Q: The target is the ribosome maturation factor RimP C-terminal domain-containing protein from Mycoplasmatota.

Target sequence: MNWKNLLVNKFGNTIADVKLLKEDGLLILEVTASSTDLKAIEELTKLINEYIDSLDVELDFDSLSVSSPGFKLDYETDELGNHIGEIIDVKLNQNVNKLDSYTGELLEDDDESILLKWNCKGQFRKVRIEKSNIKKARMNIEYASRIK

Starting minibinder sequence: SREEEKRRIAERIIEAGKSLPGNEDLIEAIIELFKAGHLTVRQLEKFLKAVEKGDVEKIRRLLRALLRQPGIYQMLRERDVLKFQ

Here is the predicted structure of the unmutated complex.
């Protein structure tokens, strides 16, 4: 099924992009809206869902995701200060304490480094990571989605 | 109608979810997403199948995929679903 052609033909310029992602064992149909207005995105999502339901076909994806331009799970290092208190995943260029990655709560963000509180074998500990050593930082969705 | 079909599936999810003690929060999250109009018939069917099989990890994966949507993330955060550590 060519979802980009179907959705762009139906919804026109309200859609900026359509692509398939594989994440967590699922195929996700990711639709990027042209609008950054959350109400417009919610309405577009409803219309896309209604359209897909109307096709009455087997879907070759597991979940639909409609988001604004610029919404992303990945964080730039210079925007990390907006995410203090969040659980994030940090991948490193060079190992720190023999680990190439950390998952933890972002406690501090200063000009050159961040401070994470992470779970070390059942005990919370803190690690300071130089921003120059951050290969990738992202929102940890798995932790958030498992909270009661 | 499509809305009646969704409601019937949601009612089946609630009933089947009674067989998953300790996972009531997952069932509640599914129902809140249904009430907010965020789920298609096919998504509800996927949830129902996972609930009927007792496949808690599949339920969690399906919910996580929906969190990629900013409206869903914000809604669940405001209901304190995302604050647990």

A: All structures and binding effects discussed here are computed predictions, not experimental measurements.

Q: What do the binder mutations p.Val56Ile in helix 4 and p.Met75Pro in helix 5 do?

A: Predicted binding is essentially unchanged. Neither design can be placed reliably on the target, so there are no contacts to compare. The starting sequence remains the baseline.

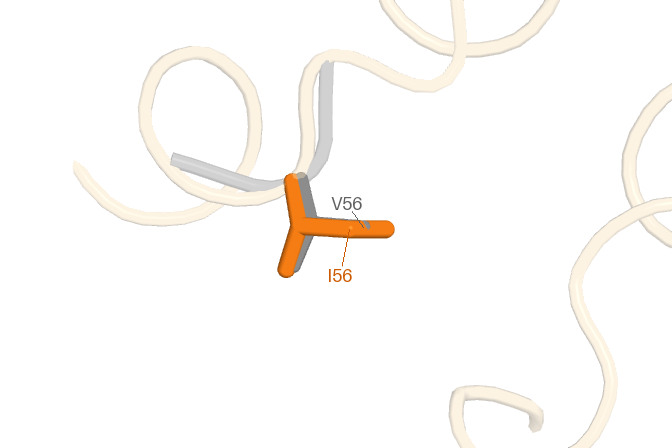
The p.Val56Ile site, with the old binder overlaid on the new pose (old side chain gray, new orange); target residues are blue in close-ups, but none is near enough here. Dashes in these pictures mark polar contacts in a single prediction; the description keeps to bonds found in a majority of the models.

Q: What about p.Gln69Asn in a loop, with p.Pro70Glu beside it in helix 5?

A: Predicted binding is greatly improved, and this mutant becomes the baseline. A defined pose emerges, with Asn69 hydrogen-bonding to target Thr45. Glu70 rests against target Leu38 and Phe71 and hydrogen-bonds to the side chain and backbone of target Ser68. These directional bonds may anchor the binder, though neither mutation can be credited alone.

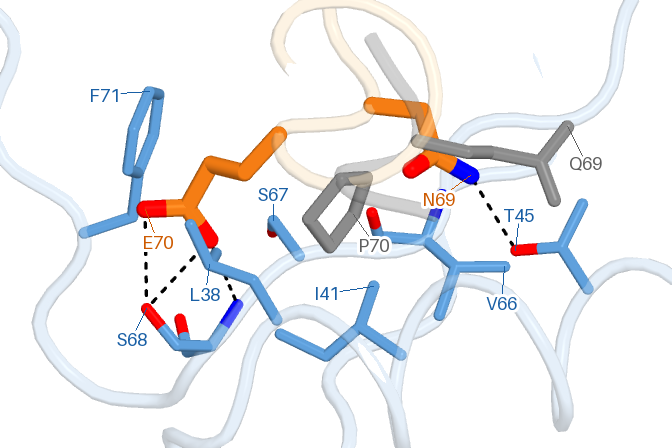
p.Gln69Asn and p.Pro70Glu, with target Leu38, Thr45, Ser68 and Phe71.

Q: How does p.Asn69Leu fare with p.Glu78Tyr in helix 5?

A: The pair is predicted to be severely damaging, and the pose becomes uncertain. Leucine's side chain cannot hydrogen-bond to target Thr45, a plausible cause since binder Glu78 has no consistent contact to lose.

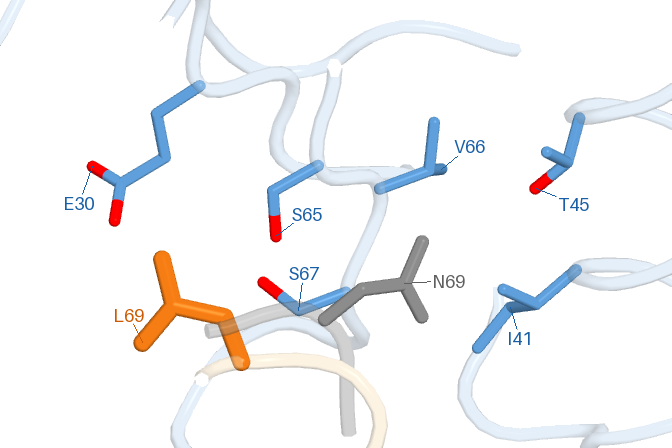
p.Asn69Leu, with target Thr45, Ser65 and Val66.

Q: And p.Asn69Trp with p.Arg42Asp in helix 3?

A: This is expected to reduce affinity sharply, leaving no reliable placement. Baseline Arg42 forms a salt bridge with target Asp56 and bonds to the backbone of target Val57. Aspartate could repel Asp56, while tryptophan may be too bulky for the loop site.

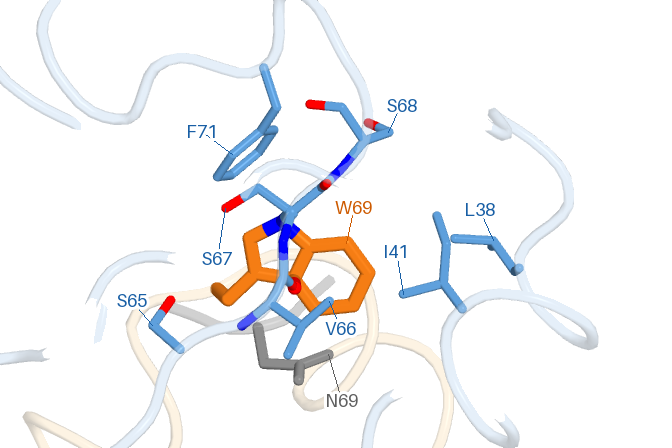
p.Asn69Trp, with target Ile41, Val66 and Phe71.

Q: Suppose p.Asn69Gln restores glutamine, alongside p.Lys83Glu in helix 5?

A: Predicted binding is greatly reduced, again without a trustworthy pose. Baseline Lys83 only grazes target Tyr143 and Arg146, so glutamine's extra length may be the problem, although the charge reversal could contribute.

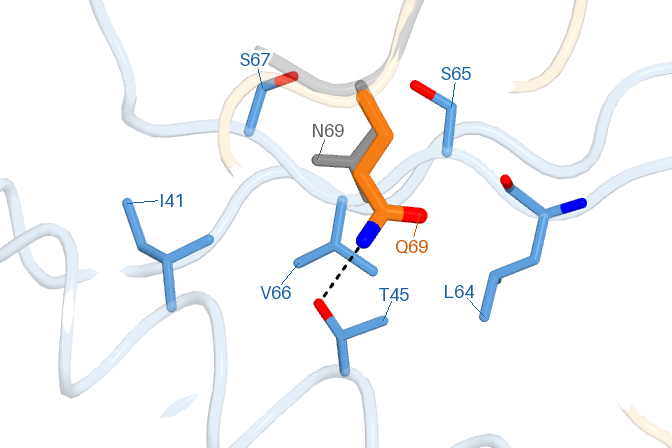
p.Asn69Gln, with target Thr45, Leu64 and Val66.

Q: What follows from the loop mutation p.His38Asn plus p.Glu70Leu?

A: Predicted binding is reduced. Leu70 still touches target Leu38 and Phe71 and makes a backbone bond with target Val66, but the bonds to target Ser68 disappear. Asn38 keeps a backbone bond to target Asn49 while losing histidine's contacts with target Glu42, Thr45 and Lys46. Either loss may outweigh a new salt bridge from binder Arg60 to target Glu142.

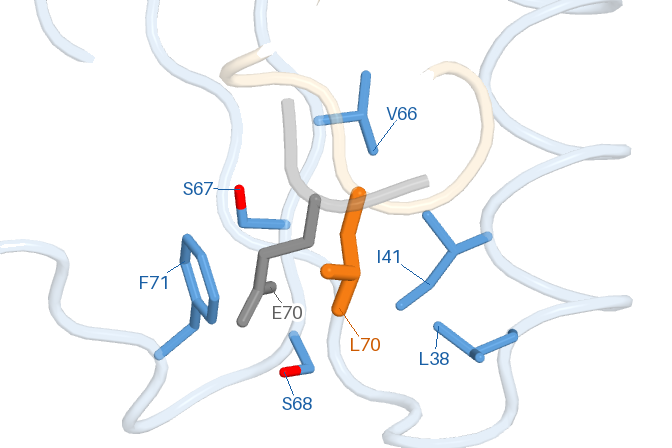
p.Glu70Leu, with target Leu38, Ser68 and Phe71.

Q: What happens with p.Arg60Glu and p.Arg68Ser, both in helix 4?

A: Together they are predicted to be highly damaging, and the binder's position is no longer clear. Baseline Arg68 forms salt bridges with target Glu23 and Glu30, whereas Arg60 merely brushes target Ser145. Losing those bridges seems the likelier cause.

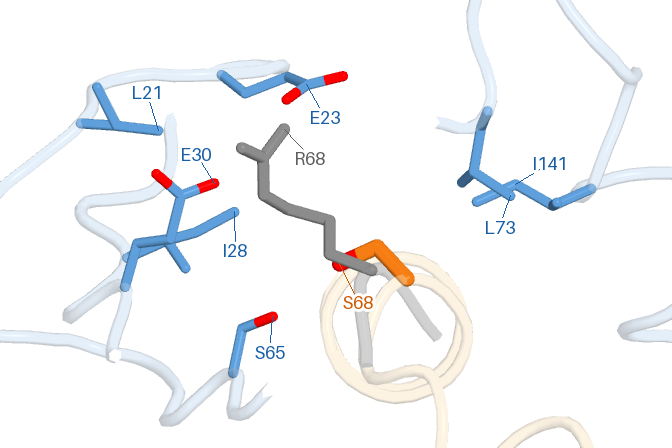
p.Arg68Ser, with target Glu23, Ile28 and Glu30.

Q: How about p.Thr40Asn, in the loop before helix 3, with p.Arg77Glu in helix 5?

A: This mutant is expected to enhance affinity substantially and becomes the baseline. Thr40 lies against target Asn49, Ile52 and Asp53; Asn40 concentrates on Asn49, adding a hydrogen bond that suits two amides. Glu77 gives up arginine's faint contact with target Gly85 and Glu86, and binder Arg61 gains a bond to the backbone of target Asp24. Either mutation could be responsible.

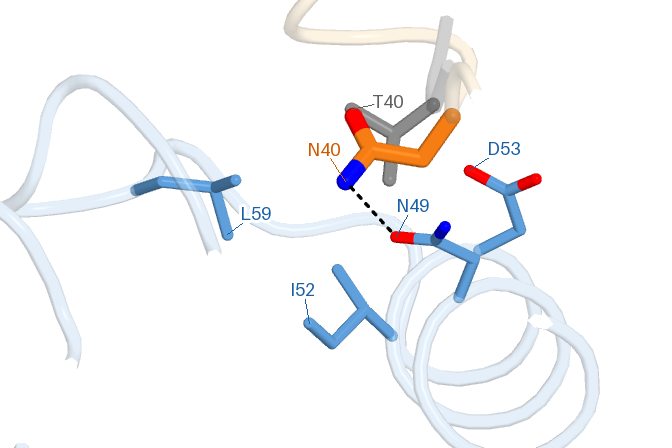
p.Thr40Asn, with target Asn49, Ile52 and Asp53.

Q: What do p.Lys6Glu in helix 1 and p.Val81Ile in helix 5 bring?

A: Predicted binding is much reduced. Lys6 forms a salt bridge with target Asp53, and Glu6 puts a negative charge there instead. Repulsion is a reasonable explanation, as binder position 81 makes no lasting contact with either side chain.

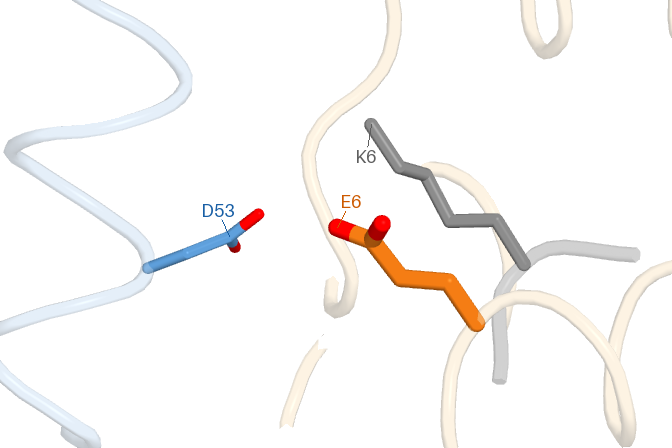
p.Lys6Glu, with target Asp53.

Q: And if p.Val81Ile accompanies p.Asn40Leu?

A: That is expected to reduce affinity. Leu40 spreads across target Asn49, Ile52, Asp53 and Phe61 but lacks asparagine's hydrogen bond. Binder Gly37 gains a backbone bond to target Asn49, yet binder Arg42 loses its links to target Asp56 and Val57. Broader packing apparently does not compensate.

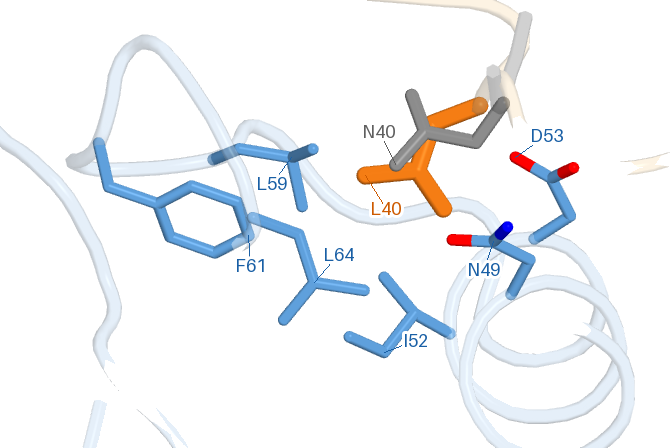
p.Asn40Leu, with target Asn49, Ile52, Asp53 and Phe61.

Q: What about the reversion p.Asn40Thr combined with p.Arg68Ser?

A: The combination is predicted to be very damaging. Thr40 loses the bond to target Asn49, and Ser68 bonds to target Ser65 but cannot form salt bridges with target Glu23 and Glu30. Binder Arg61 and Arg64 also lose their bonds to target Asp24, so the cost may be spread over several sites.

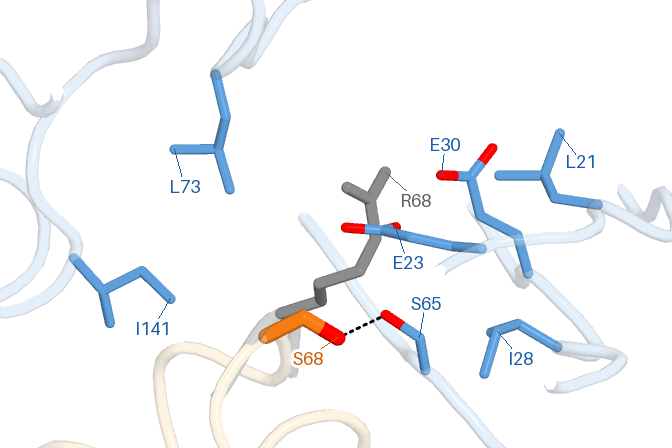
p.Arg68Ser, with target Glu23, Glu30 and Ser65.

Q: How does p.Ala65Asn in helix 4 fare with p.Asn69Ile?

A: Predicted binding is sharply reduced, with no dependable pose. Baseline Ala65 sits against target Ile28, where a larger polar group may fit poorly, and isoleucine removes the loop's amide. The effects cannot be separated.

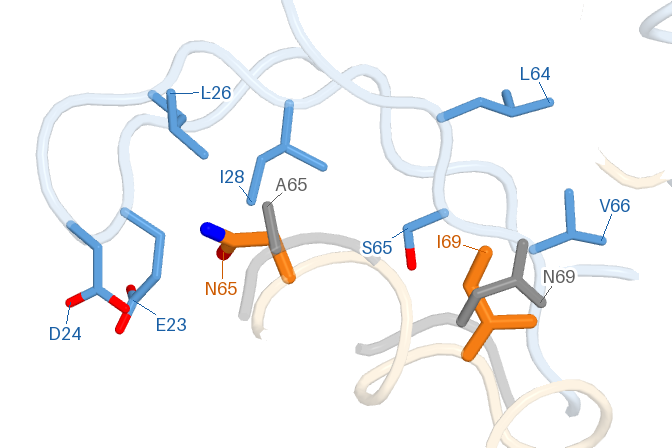
p.Ala65Asn and p.Asn69Ile, with target Ile28, Leu64 and Val66.

Q: And p.Asn69Lys with p.Leu82His in helix 5?

A: This mutant is expected to reduce affinity greatly. Asn69 touches the target only lightly in this baseline, while Lys69 lies along target Thr45, Leu64 and Ser65 and bonds to the Leu64 backbone. Those gains do not explain the result, and His82 makes no consistent contact. The cost may lie elsewhere: binder Arg68 nears the similarly positive target Arg138, and binder Arg61 loses its bond to target Asp24.

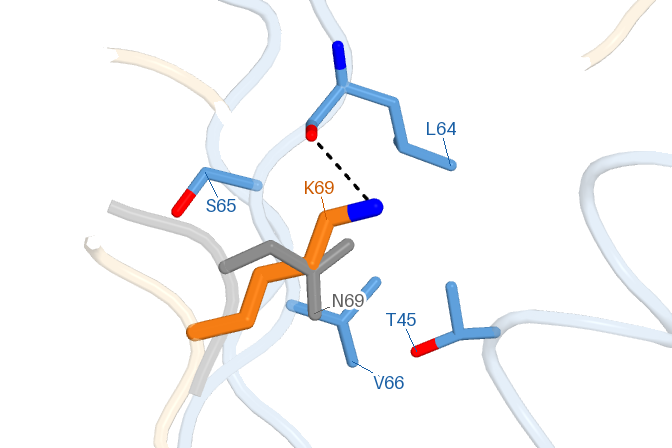
p.Asn69Lys, with target Thr45, Leu64 and Ser65.

Q: What comes of p.Ala36Glu in helix 2 and p.Arg61His in helix 4?

A: Predicted binding is reduced. Glu36 gains a backbone bond to target Lys46, but His61 keeps only the contact with target Leu26. Histidine may be too short to reach target Asp24 as arginine does.

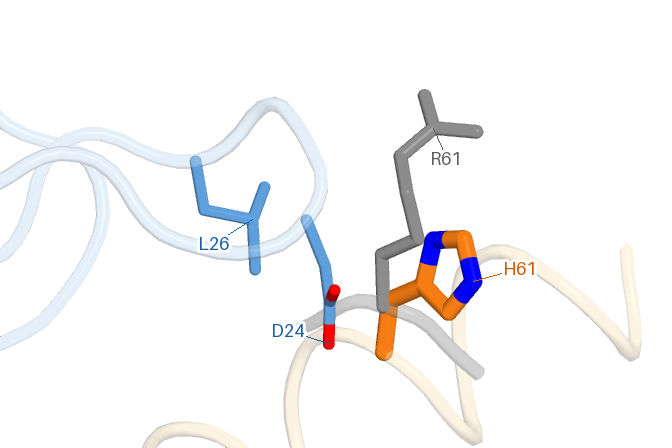
p.Arg61His, with target Asp24 and Leu26.

Q: What about p.Arg61Asn with p.Lys46Thr in helix 3?

A: They are predicted to be damaging. Asn61 preserves the contacts with target Asp24 and Leu26, so length alone does not determine that fit. Thr46, however, loses lysine's salt bridge with target Asp62, a plausible cause. Binder Glu70 and Gln74 also lose packing against target Ser67 and Leu38, respectively.

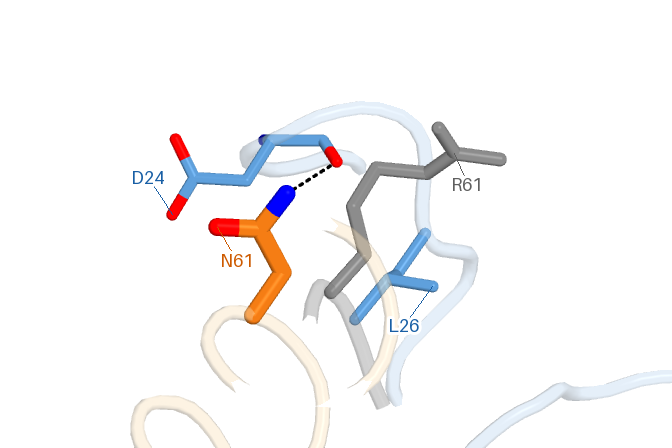
p.Arg61Asn, with target Asp24 and Leu26.

Q: How do p.Arg2Asn in helix 1 and p.Val41Ile in helix 3 fare?

A: The pair is predicted to be advantageous and joins the baseline. Asn2 gives up arginine's bonds to target Asp53 and Asp56, and Ile41 contacts Asp53 just as valine does, so local contacts do not explain the gain. A shift in pose might: binder Asp25 now forms a salt bridge with target Arg146, binder Leu26 meets target Glu142, and binder Gln43 hydrogen-bonds to target Ser63.

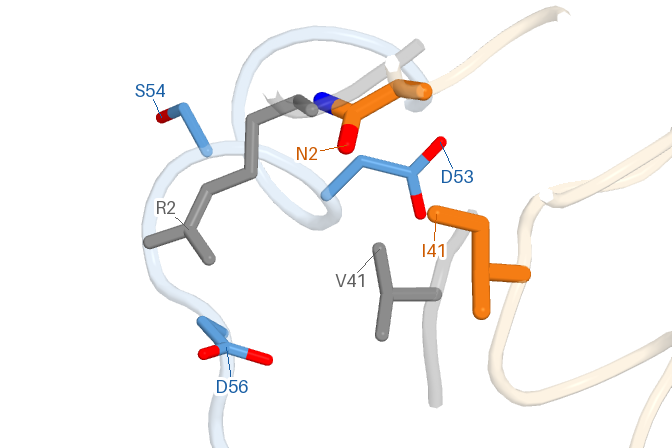
p.Arg2Asn and p.Val41Ile, with target Asp53, Ser54 and Asp56.

Q: Which design is best overall?

A: The one carrying p.Arg2Asn, p.Thr40Asn, p.Val41Ile, p.Gln69Asn, p.Pro70Glu and p.Arg77Glu. Its predicted binding is greatly improved over the start, and its interface is modelled with confidence.

Final sequence: SNEEEKRRIAERIIEAGKSLPGNEDLIEAIIELFKAGHLNIRQLEKFLKAVEKGDVEKIRRLLRALLRNEGIYQMLEERDVLKFQ

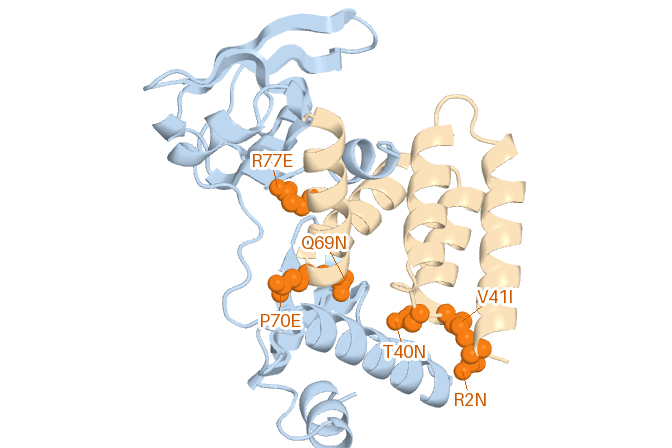
The final complex, with the target pale blue, the binder pale orange and side chains that differ from the start as orange spheres.

Q: What does this target want from a binder?

A: The predictions favor positive side chains facing its acidic residues: binder Lys6 at target Asp53, Arg42 at Asp56, Lys46 at Asp62, Arg61 and Arg64 at Asp24, and Arg68 at Glu23 and Glu30. They also favor short amides in the binder's loops, with Asn40 bonding to target Asn49 and Asn69, in the final pose, to the backbone of target Leu64 and Val66. Binder Glu70 adds bonds to target Ser68. Nonpolar packing comes from the binder's small Ala65 against target Ile28, and its Leu67, Tyr73 and Leu76 around target Met139.

The predictions disfavor acids at binder positions 6 and 42, serine at 68, leucine at 40 or 70, and longer or hydrophobic residues at 69, even where packing increases. Because the mutations come in pairs, each preference at a single position remains an inference.